This post follows a nanobody redesigned against the bacterial hydrogenase isoenzymes formation protein HypC, with residues numbered straight along each chain.

Target, HypC (possibly one domain of it): MCLGIPVPVTKILEGGFAEVKIGDTEKKINIAMVPDARVGDYLVLHAGFAITIISAEEAEKTYQMLEEIENGKEIKSIFG
Starting nanobody: QVQLVETGGGLVQAGGSLRLSCAASGSTFSDYDMGWFRQAPGKEREFVATIWSSDDRTYYADSVKGRFTISRDNGKNMVYLQMHSLKPEDTAIYYCAAFDASDPYLDVDDIYWGQGTQVTVSS

Predicted starting complex, target first:
């Protein structure tokens, strides 16, 4: 299963769809599995379907953890 | 390219049953999650059911849970939608869809769609 990094909902559309922001672009994805998604929520995606809603707070923790891993690699490189 | 052809639609009385079929061609069928969507007159196309390529895991819209069953046959490149206890509100054009399972960010505009098959449920 190929999962993406969580992405924010920018617009809710009819028919069980939503727009999400991925980098500088927006994509239209299916939210039928997570009908409670709202603008400002973050979604974990698979094959264009949102499979999990996470809060913006939880998404920020995920992004902070990714930044710490990158910084940890940089610190080890400096000391190694 | 994936080509999808739906069959099995028709007119059925409320409470009846119908089985839709979707024949896929053109690419490796096992690389695609498959789904059914429907569009009633004057409404947007809506999700009905999906079945994943990796483990045949299924998910259904609440409106059809317990009445509809999606299945796939990778040997025949077929997807099915078995419909029971049909209601007039199930009246719609039903579309088969194929989703590239390797792309988590797949846009709806990059989904392969069939041309649809009409299901009409009379009261």

The structures and verdicts below are a prediction model's opinion of each interface, not laboratory measurements.

The first variant, Y59L/V108D, was far less likely to bind than the starting design, by the model. In the start, Y59 in CDR2 packed against the target's A32 and M33, and its side chain hydrogen-bonded to the backbone of A32. V108 in CDR3 packed on the target's F17 and K28 and paired backbone to backbone with K28. With both mutations, the model no longer placed the binder with confidence. Leucine cannot make tyrosine's hydrogen bond, and aspartate puts a charge beside F17; either may have hurt, and the pair can't be separated.

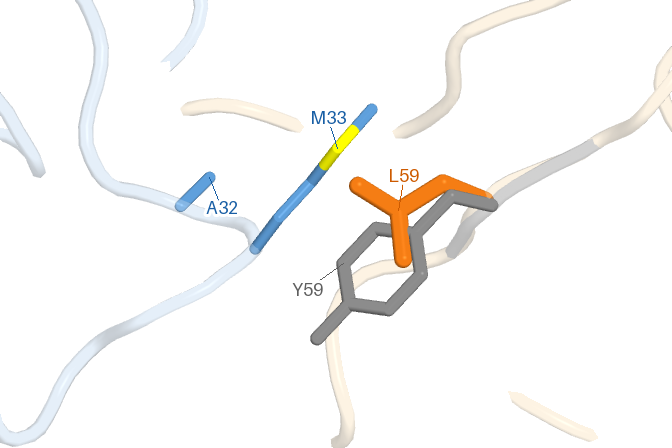
Y59L, with the old side chain in gray, the new one in orange and the target's A32 and M33 in blue, laid onto the earlier design's pose. The close-ups each come from a single predicted structure, whose polar contacts are dashed; the description keeps to bonds found in a majority of the models.

Next came W52F/Y59M/F99I, which scored far below the best design so far, still the start. W52 in CDR2 had covered the target's M1, M33, H46 and I51, while F99 in CDR3 sat on F49. No dependable placement came back for the variant. Methionine at 59, like leucine before it, lacks the hydroxyl that reached A32, a likely part of the problem, though three changes at once leave the blame open.

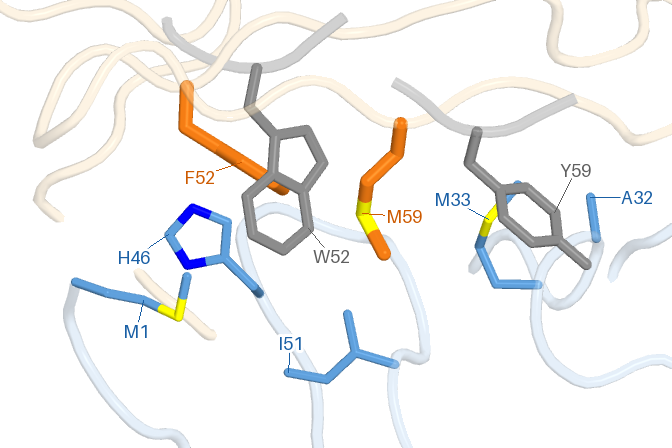
W52F and Y59M near the target's M1, A32, M33, H46 and I51.

The variant F99M/D103N was predicted to boost binding by a large margin, and both mutations were carried forward. M99 still packed on the target's F49, as the phenylalanine had. Residue 103, also in CDR3, stayed at the edge of A47 and G48 without a firm contact. Around them, the binder's P104 gained packing on L45, E44 was no longer close to the like-charged E14 of the target, and the backbone hydrogen bond from Y105 to K27 disappeared. Removing a negative charge at 103 may have helped, but the contacts don't explain so large a gain.

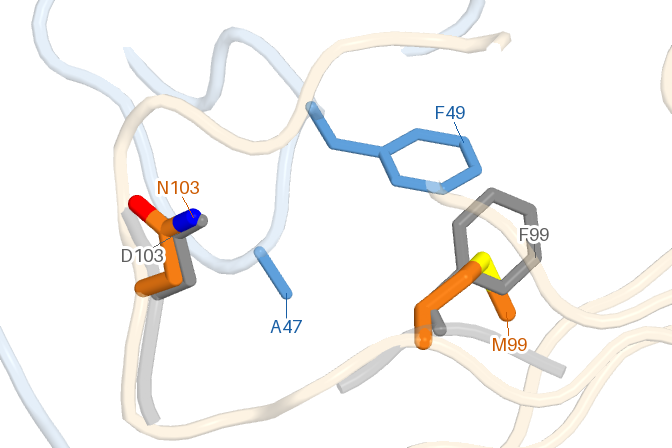
F99M and D103N beside the target's A47 and F49.

T50H/W52F/S102K, made on that background, scored above it and became the best design so far. In CDR2, T50 had only skimmed M33, whereas H50 packed on both M33 and F49. F52 kept M1 and H46, picked up M33 and gave up I51. K102 in CDR3 stayed near C2 with no firm contact, as the serine had. The larger, aromatic histidine probably fills space that threonine left open, though it shares the credit with two other mutations. F52 had also appeared in the failed W52F/Y59M/F99I, so that failure need not have been its doing.

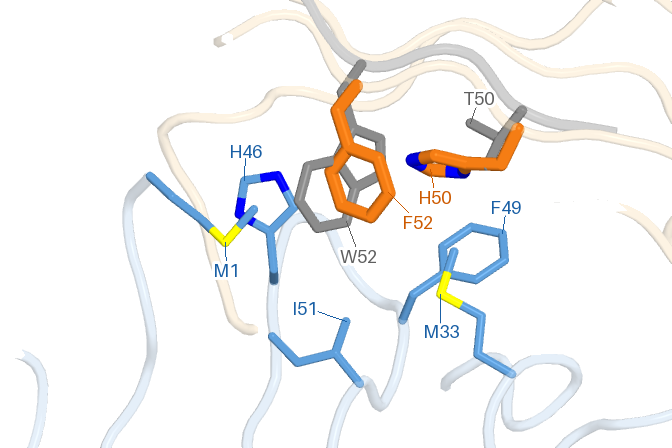
W52F and T50H with the target's M1, M33, H46, F49 and I51.

With S54L/Y105K/V108P, the predicted chance of binding dropped sharply. Y105, in CDR3, had packed on the target's G4, I22, K27 and L45, with its side chain hydrogen-bonded to the backbone of I5. V108 still held F17 and K28, and S54 in CDR2 sat loosely by M1. The model lost its grip on the pose. Lysine at 105 sets a positive charge beside the target's own K27, a plausible source of trouble.

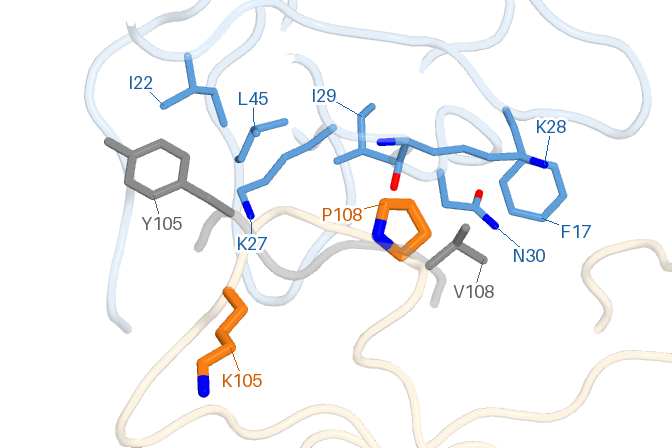
Y105K and V108P, laid onto the earlier design's pose, around the target's F17, I22, K27, K28 and L45.

H50T/N103D put the starting residues back at two positions, and the model rated it far less likely to bind. Here the pose held, so the losses can be read. T50 slipped back to a loose approach to M33, without H50's packing on M33 and F49. D103 stayed as near to A47 and G48 as N103 had been. Elsewhere, D33 lost its packing on A47, and P104 its packing on L45. The smaller threonine probably accounts for some of the drop, but the returning charge at 103 may matter too.

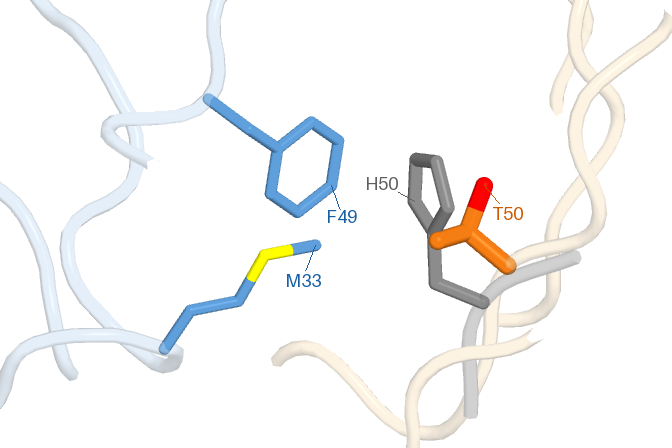
H50T beside the target's M33 and F49.

N103T/V108W also scored far below the best design so far. N103 had little direct contact to lose, while V108 packed on F17 and K28 and shared a backbone hydrogen bond with K28. The variant gave no trustworthy pose. Tryptophan is much bulkier than valine and may not fit there, although N103T could have contributed.

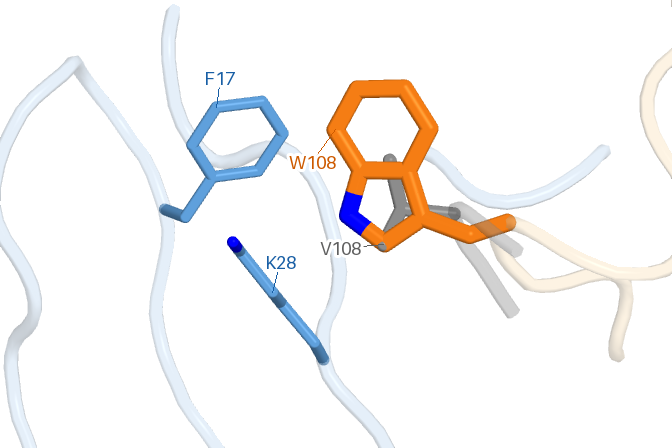
V108W against the target's F17 and K28.

Y59H/Y105N/D107N was predicted to diminish binding severely. By now Y59 packed on M33, Y105 held its pocket of G4, I22, K27 and L45, and D107 in CDR3 packed on K27 with its side chain hydrogen-bonded to the backbone of K28. The model could not position the new version reliably. Asparagine at 107 drops a negative charge that suited two neighboring lysines, and asparagine at 105 drops an aromatic ring; both are reasonable suspects.

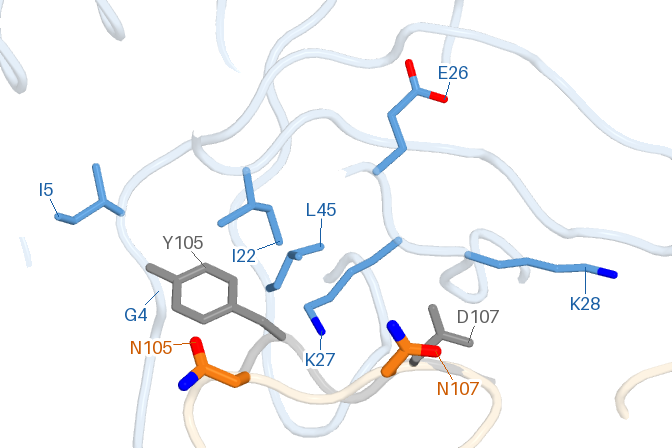
Y105N and D107N, laid onto the earlier design's pose, near the target's G4, I5, I22, K27, K28 and L45.

The variant D33G/P104R/L106T was, by the model, far less likely to bind. D33 in CDR1 had hydrogen-bonded to the target's H46 and packed on A47. P104 had rested on C2, L3, G4 and L45 while pairing through its backbone with G48, and L106 had packed on A47. No clear placement survived. Glycine has no side chain to reach H46, and the other two swaps trade greasy residues for polar ones, so the loss is unsurprising but can't be divided up.

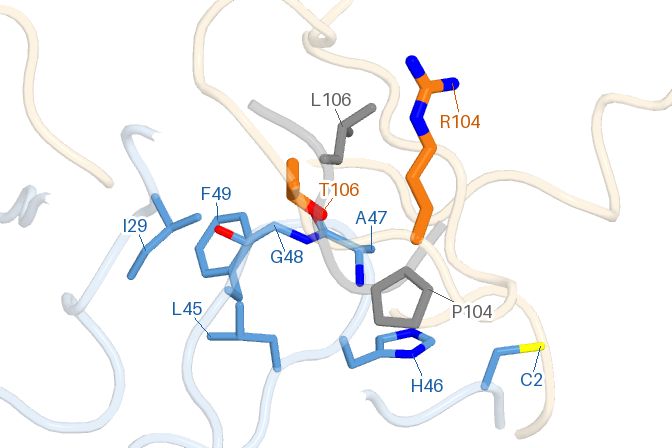
P104R and L106T, laid onto the earlier design's pose, near the target's C2, L45, A47 and G48.

D33H/L106Y fared just as poorly, scoring far below the best design so far. The same two contacts were at stake: D33 with H46 and A47, and L106 with A47. Again the predicted pose was unreliable. Histidine gives up aspartate's negative charge next to H46, and tyrosine is larger than leucine; one or both may have disturbed the fit.

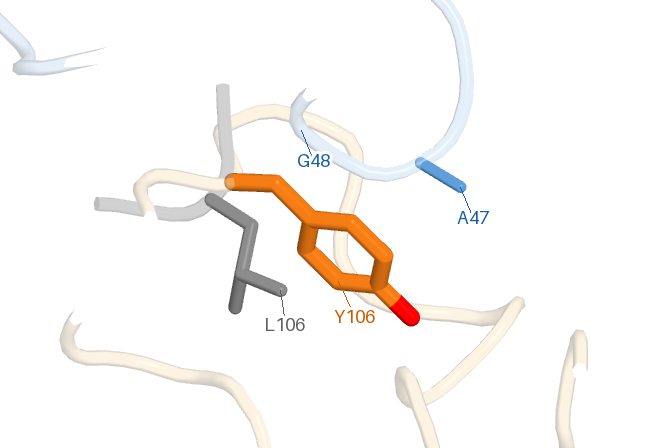
L106Y beside the target's A47 and G48.

H50L/A101F/P104L brought another large predicted loss. H50 had packed on M33 and F49, P104 on C2, L3, G4 and L45, and the small A101 of CDR3 had sat close to C2, H46 and A47 without firm contact. The model found no convincing arrangement for the variant. A bulky phenylalanine in place of alanine may crowd that spot, but the other two mutations touch real contacts as well.

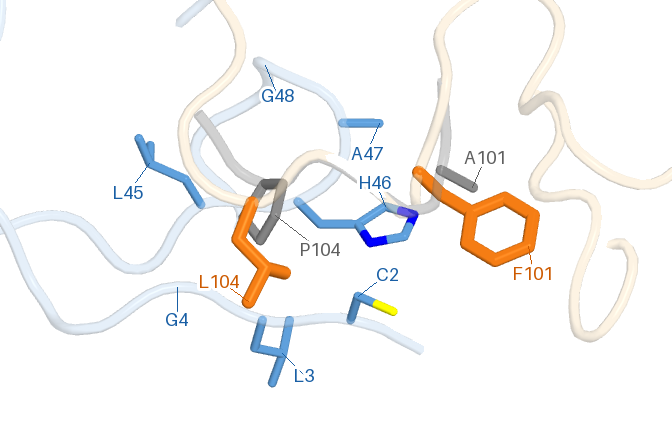
P104L and A101F, laid onto the earlier design's pose, with the target's C2, L3, G4, L45, H46, A47 and G48.

D33I/P104M/D107T was also rated far less likely to bind. It altered D33's hydrogen bond to H46, P104's packing and D107's contacts with K27 and K28 all at once, and the pose became uncertain. Isoleucine cannot hydrogen-bond through its side chain, and both aspartates lost their charge, which probably counted against it.

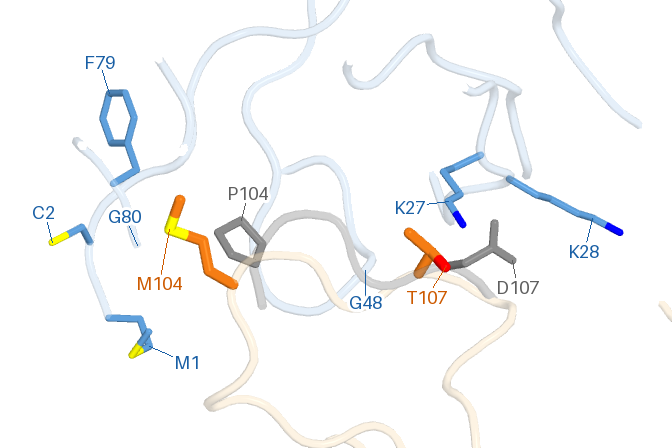
P104M and D107T near the target's C2, K27, K28 and G48.

For M99T/A101G/Y105F, predicted binding again fell a long way. M99 had packed on F49, and Y105 had combined its packing with a hydrogen bond to the backbone of I5. The binder's placement could no longer be trusted. Phenylalanine keeps the ring of Y105 but not the hydroxyl, so losing that bond is one candidate cause; threonine, smaller and more polar than methionine, is another.

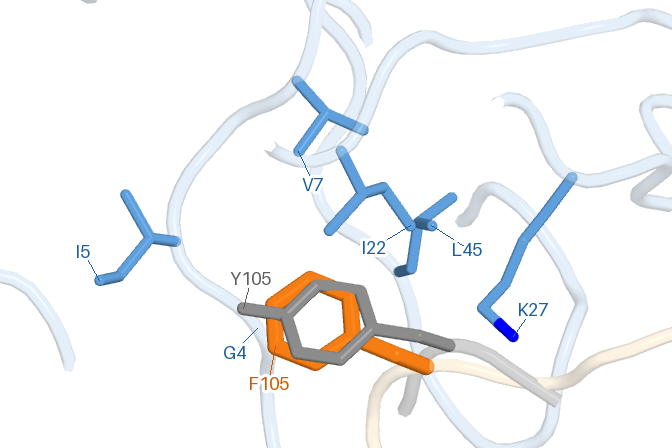
Y105F, laid onto the earlier design's pose, among the target's G4, I5, I22, K27 and L45.

Y59L/D100G/L106P landed far below the best design so far. Y59 had packed on M33 and L106 on A47, while D100 in CDR3 only came near A47. None of this could be recovered with confidence in the variant. Proline is smaller and stiffer than leucine, which may have spoiled the loop, and Y59L had already featured in one poor combination.

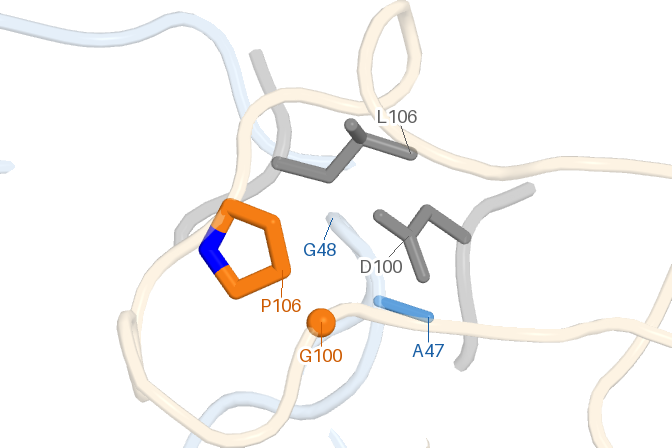
L106P and D100G near the target's A47 and G48.

S54M/K102R/Y105H scored far lower too, yet its pose stayed readable. M54 gained packing on the target's M1, and R102 remained loosely near C2, as K102 had been. H105 kept G4, I22 and L45 but lost K27 and the hydrogen bond to the backbone of I5; P104 also let go of L45. The gain at M1 evidently did not make up for the rest, and the weakened position 105 is the likeliest reason.

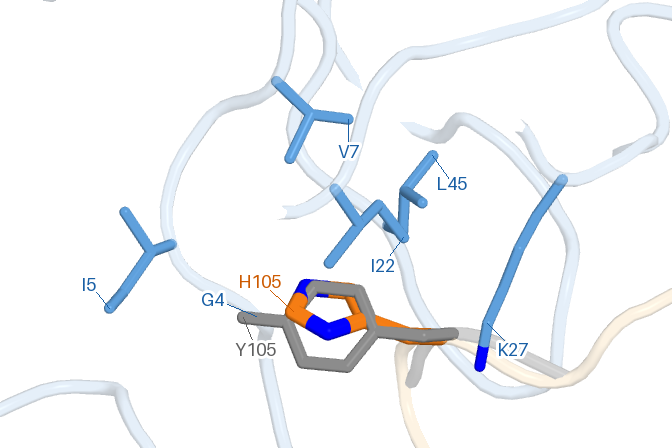
Y105H among the target's G4, I5, I22, K27 and L45.

S54E/M99A/I111Y was more likely to bind, by the model, and replaced the best design so far. E54 made a side-chain hydrogen bond to the backbone of M1, where serine had only come close. Y111, late in CDR3, made one to the backbone of A47, where isoleucine had no steady contact. A99 gave up F49 and merely approached A47. In the framework, E46 now packed on G15, and F47 gained N30 and a backbone pairing with G15. Some packing went: D33 on A47, F37 on F49 and H50 on M33. The two new polar contacts plausibly outweigh those losses, though the three mutations were not tested apart.

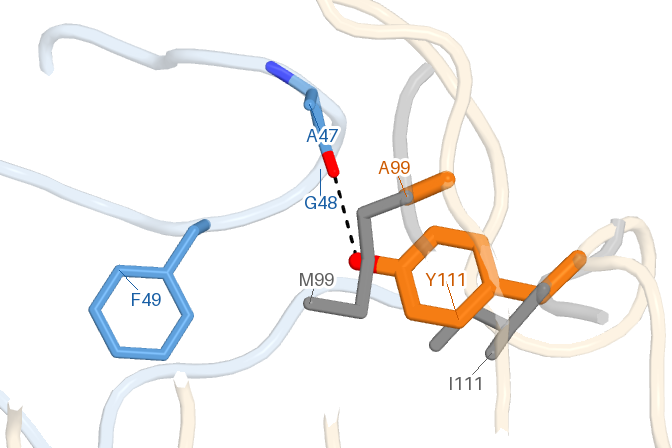
M99A and I111Y with the target's A47, G48 and F49.

D33Q/R57F/N103I, built on that design, was predicted to diminish binding drastically. D33 still hydrogen-bonded to H46, N103 now paired through its backbone with A47, and R57 in CDR2 sat loosely by M1. The variant had no dependable pose. Glutamine is polar but uncharged, so the missing negative charge near H46 may be part of the answer, with the other two changes equally open to suspicion.

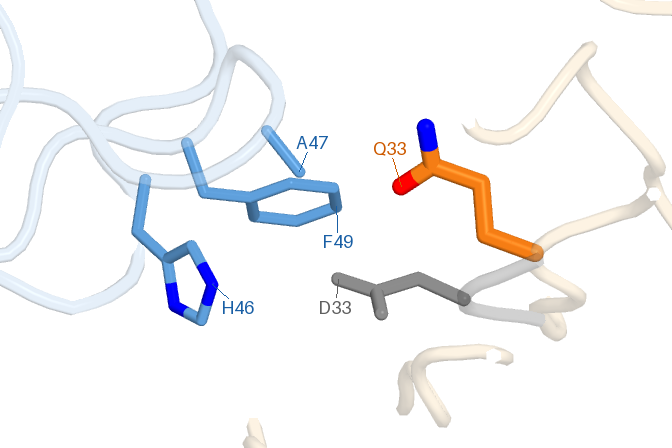
D33Q near the target's H46, A47 and F49.

The best design overall is therefore the one that gained S54E/M99A/I111Y, and it scores far above the start.

Best design: QVQLVETGGGLVQAGGSLRLSCAASGSTFSDYDMGWFRQAPGKEREFVAHIFSEDDRTYYADSVKGRFTISRDNGKNMVYLQMHSLKPEDTAIYYCAAADAKNPYLDVDDYYWGQGTQVTVSS

It differs from the start by T50H, W52F, S54E, F99A, S102K, D103N and I111Y.

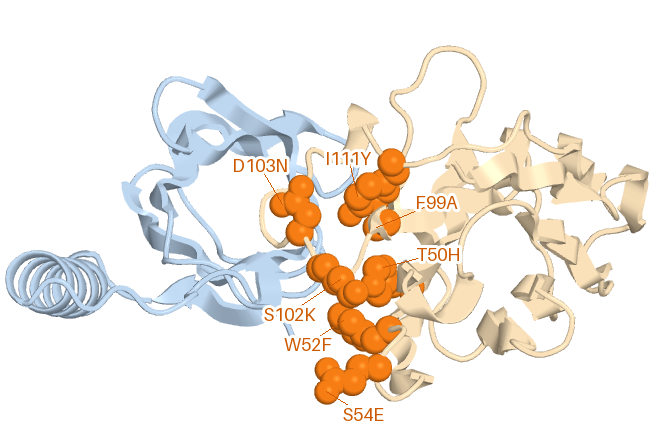
The whole complex, with the target in pale blue, the binder in pale orange and the side chains that differ from the start as orange spheres.

What do the predictions favor against this target? Mostly, a well-kept CDR3. Position 105 wants tyrosine, a ring plus a hydroxyl, set among G4, I22 and the backbone of I5: lysine, asparagine, phenylalanine and histidine all appeared in variants that fell far. Position 104 favors proline and 106 leucine, packed along L3, G4 and A47. At 108, a modest greasy valine suits F17 and K28, and charge, bulk or proline there is best avoided. Position 107 favors aspartate, beside K27 and K28.

Outside CDR3, aspartate at 33 suits H46, and tyrosine at 59 suits A32 and M33; every replacement tried at either came with a large predicted loss. Those losses always involved companion mutations, so each is a strong hint and not proof.

The positions that welcomed change were fewer. Histidine at 50, phenylalanine at 52, glutamate at 54, asparagine at 103 and tyrosine at 111 all arrived in improved designs. Position 99 tolerated methionine and then alanine, so its packing on F49 seems dispensable in the right company. Lysine at 102 came along without a clear contact of its own. For a next design, the predictions favor leaving the CDR3 core alone and looking for polar side chains at the rim that can reach the target's exposed backbone, as E54 and Y111 do.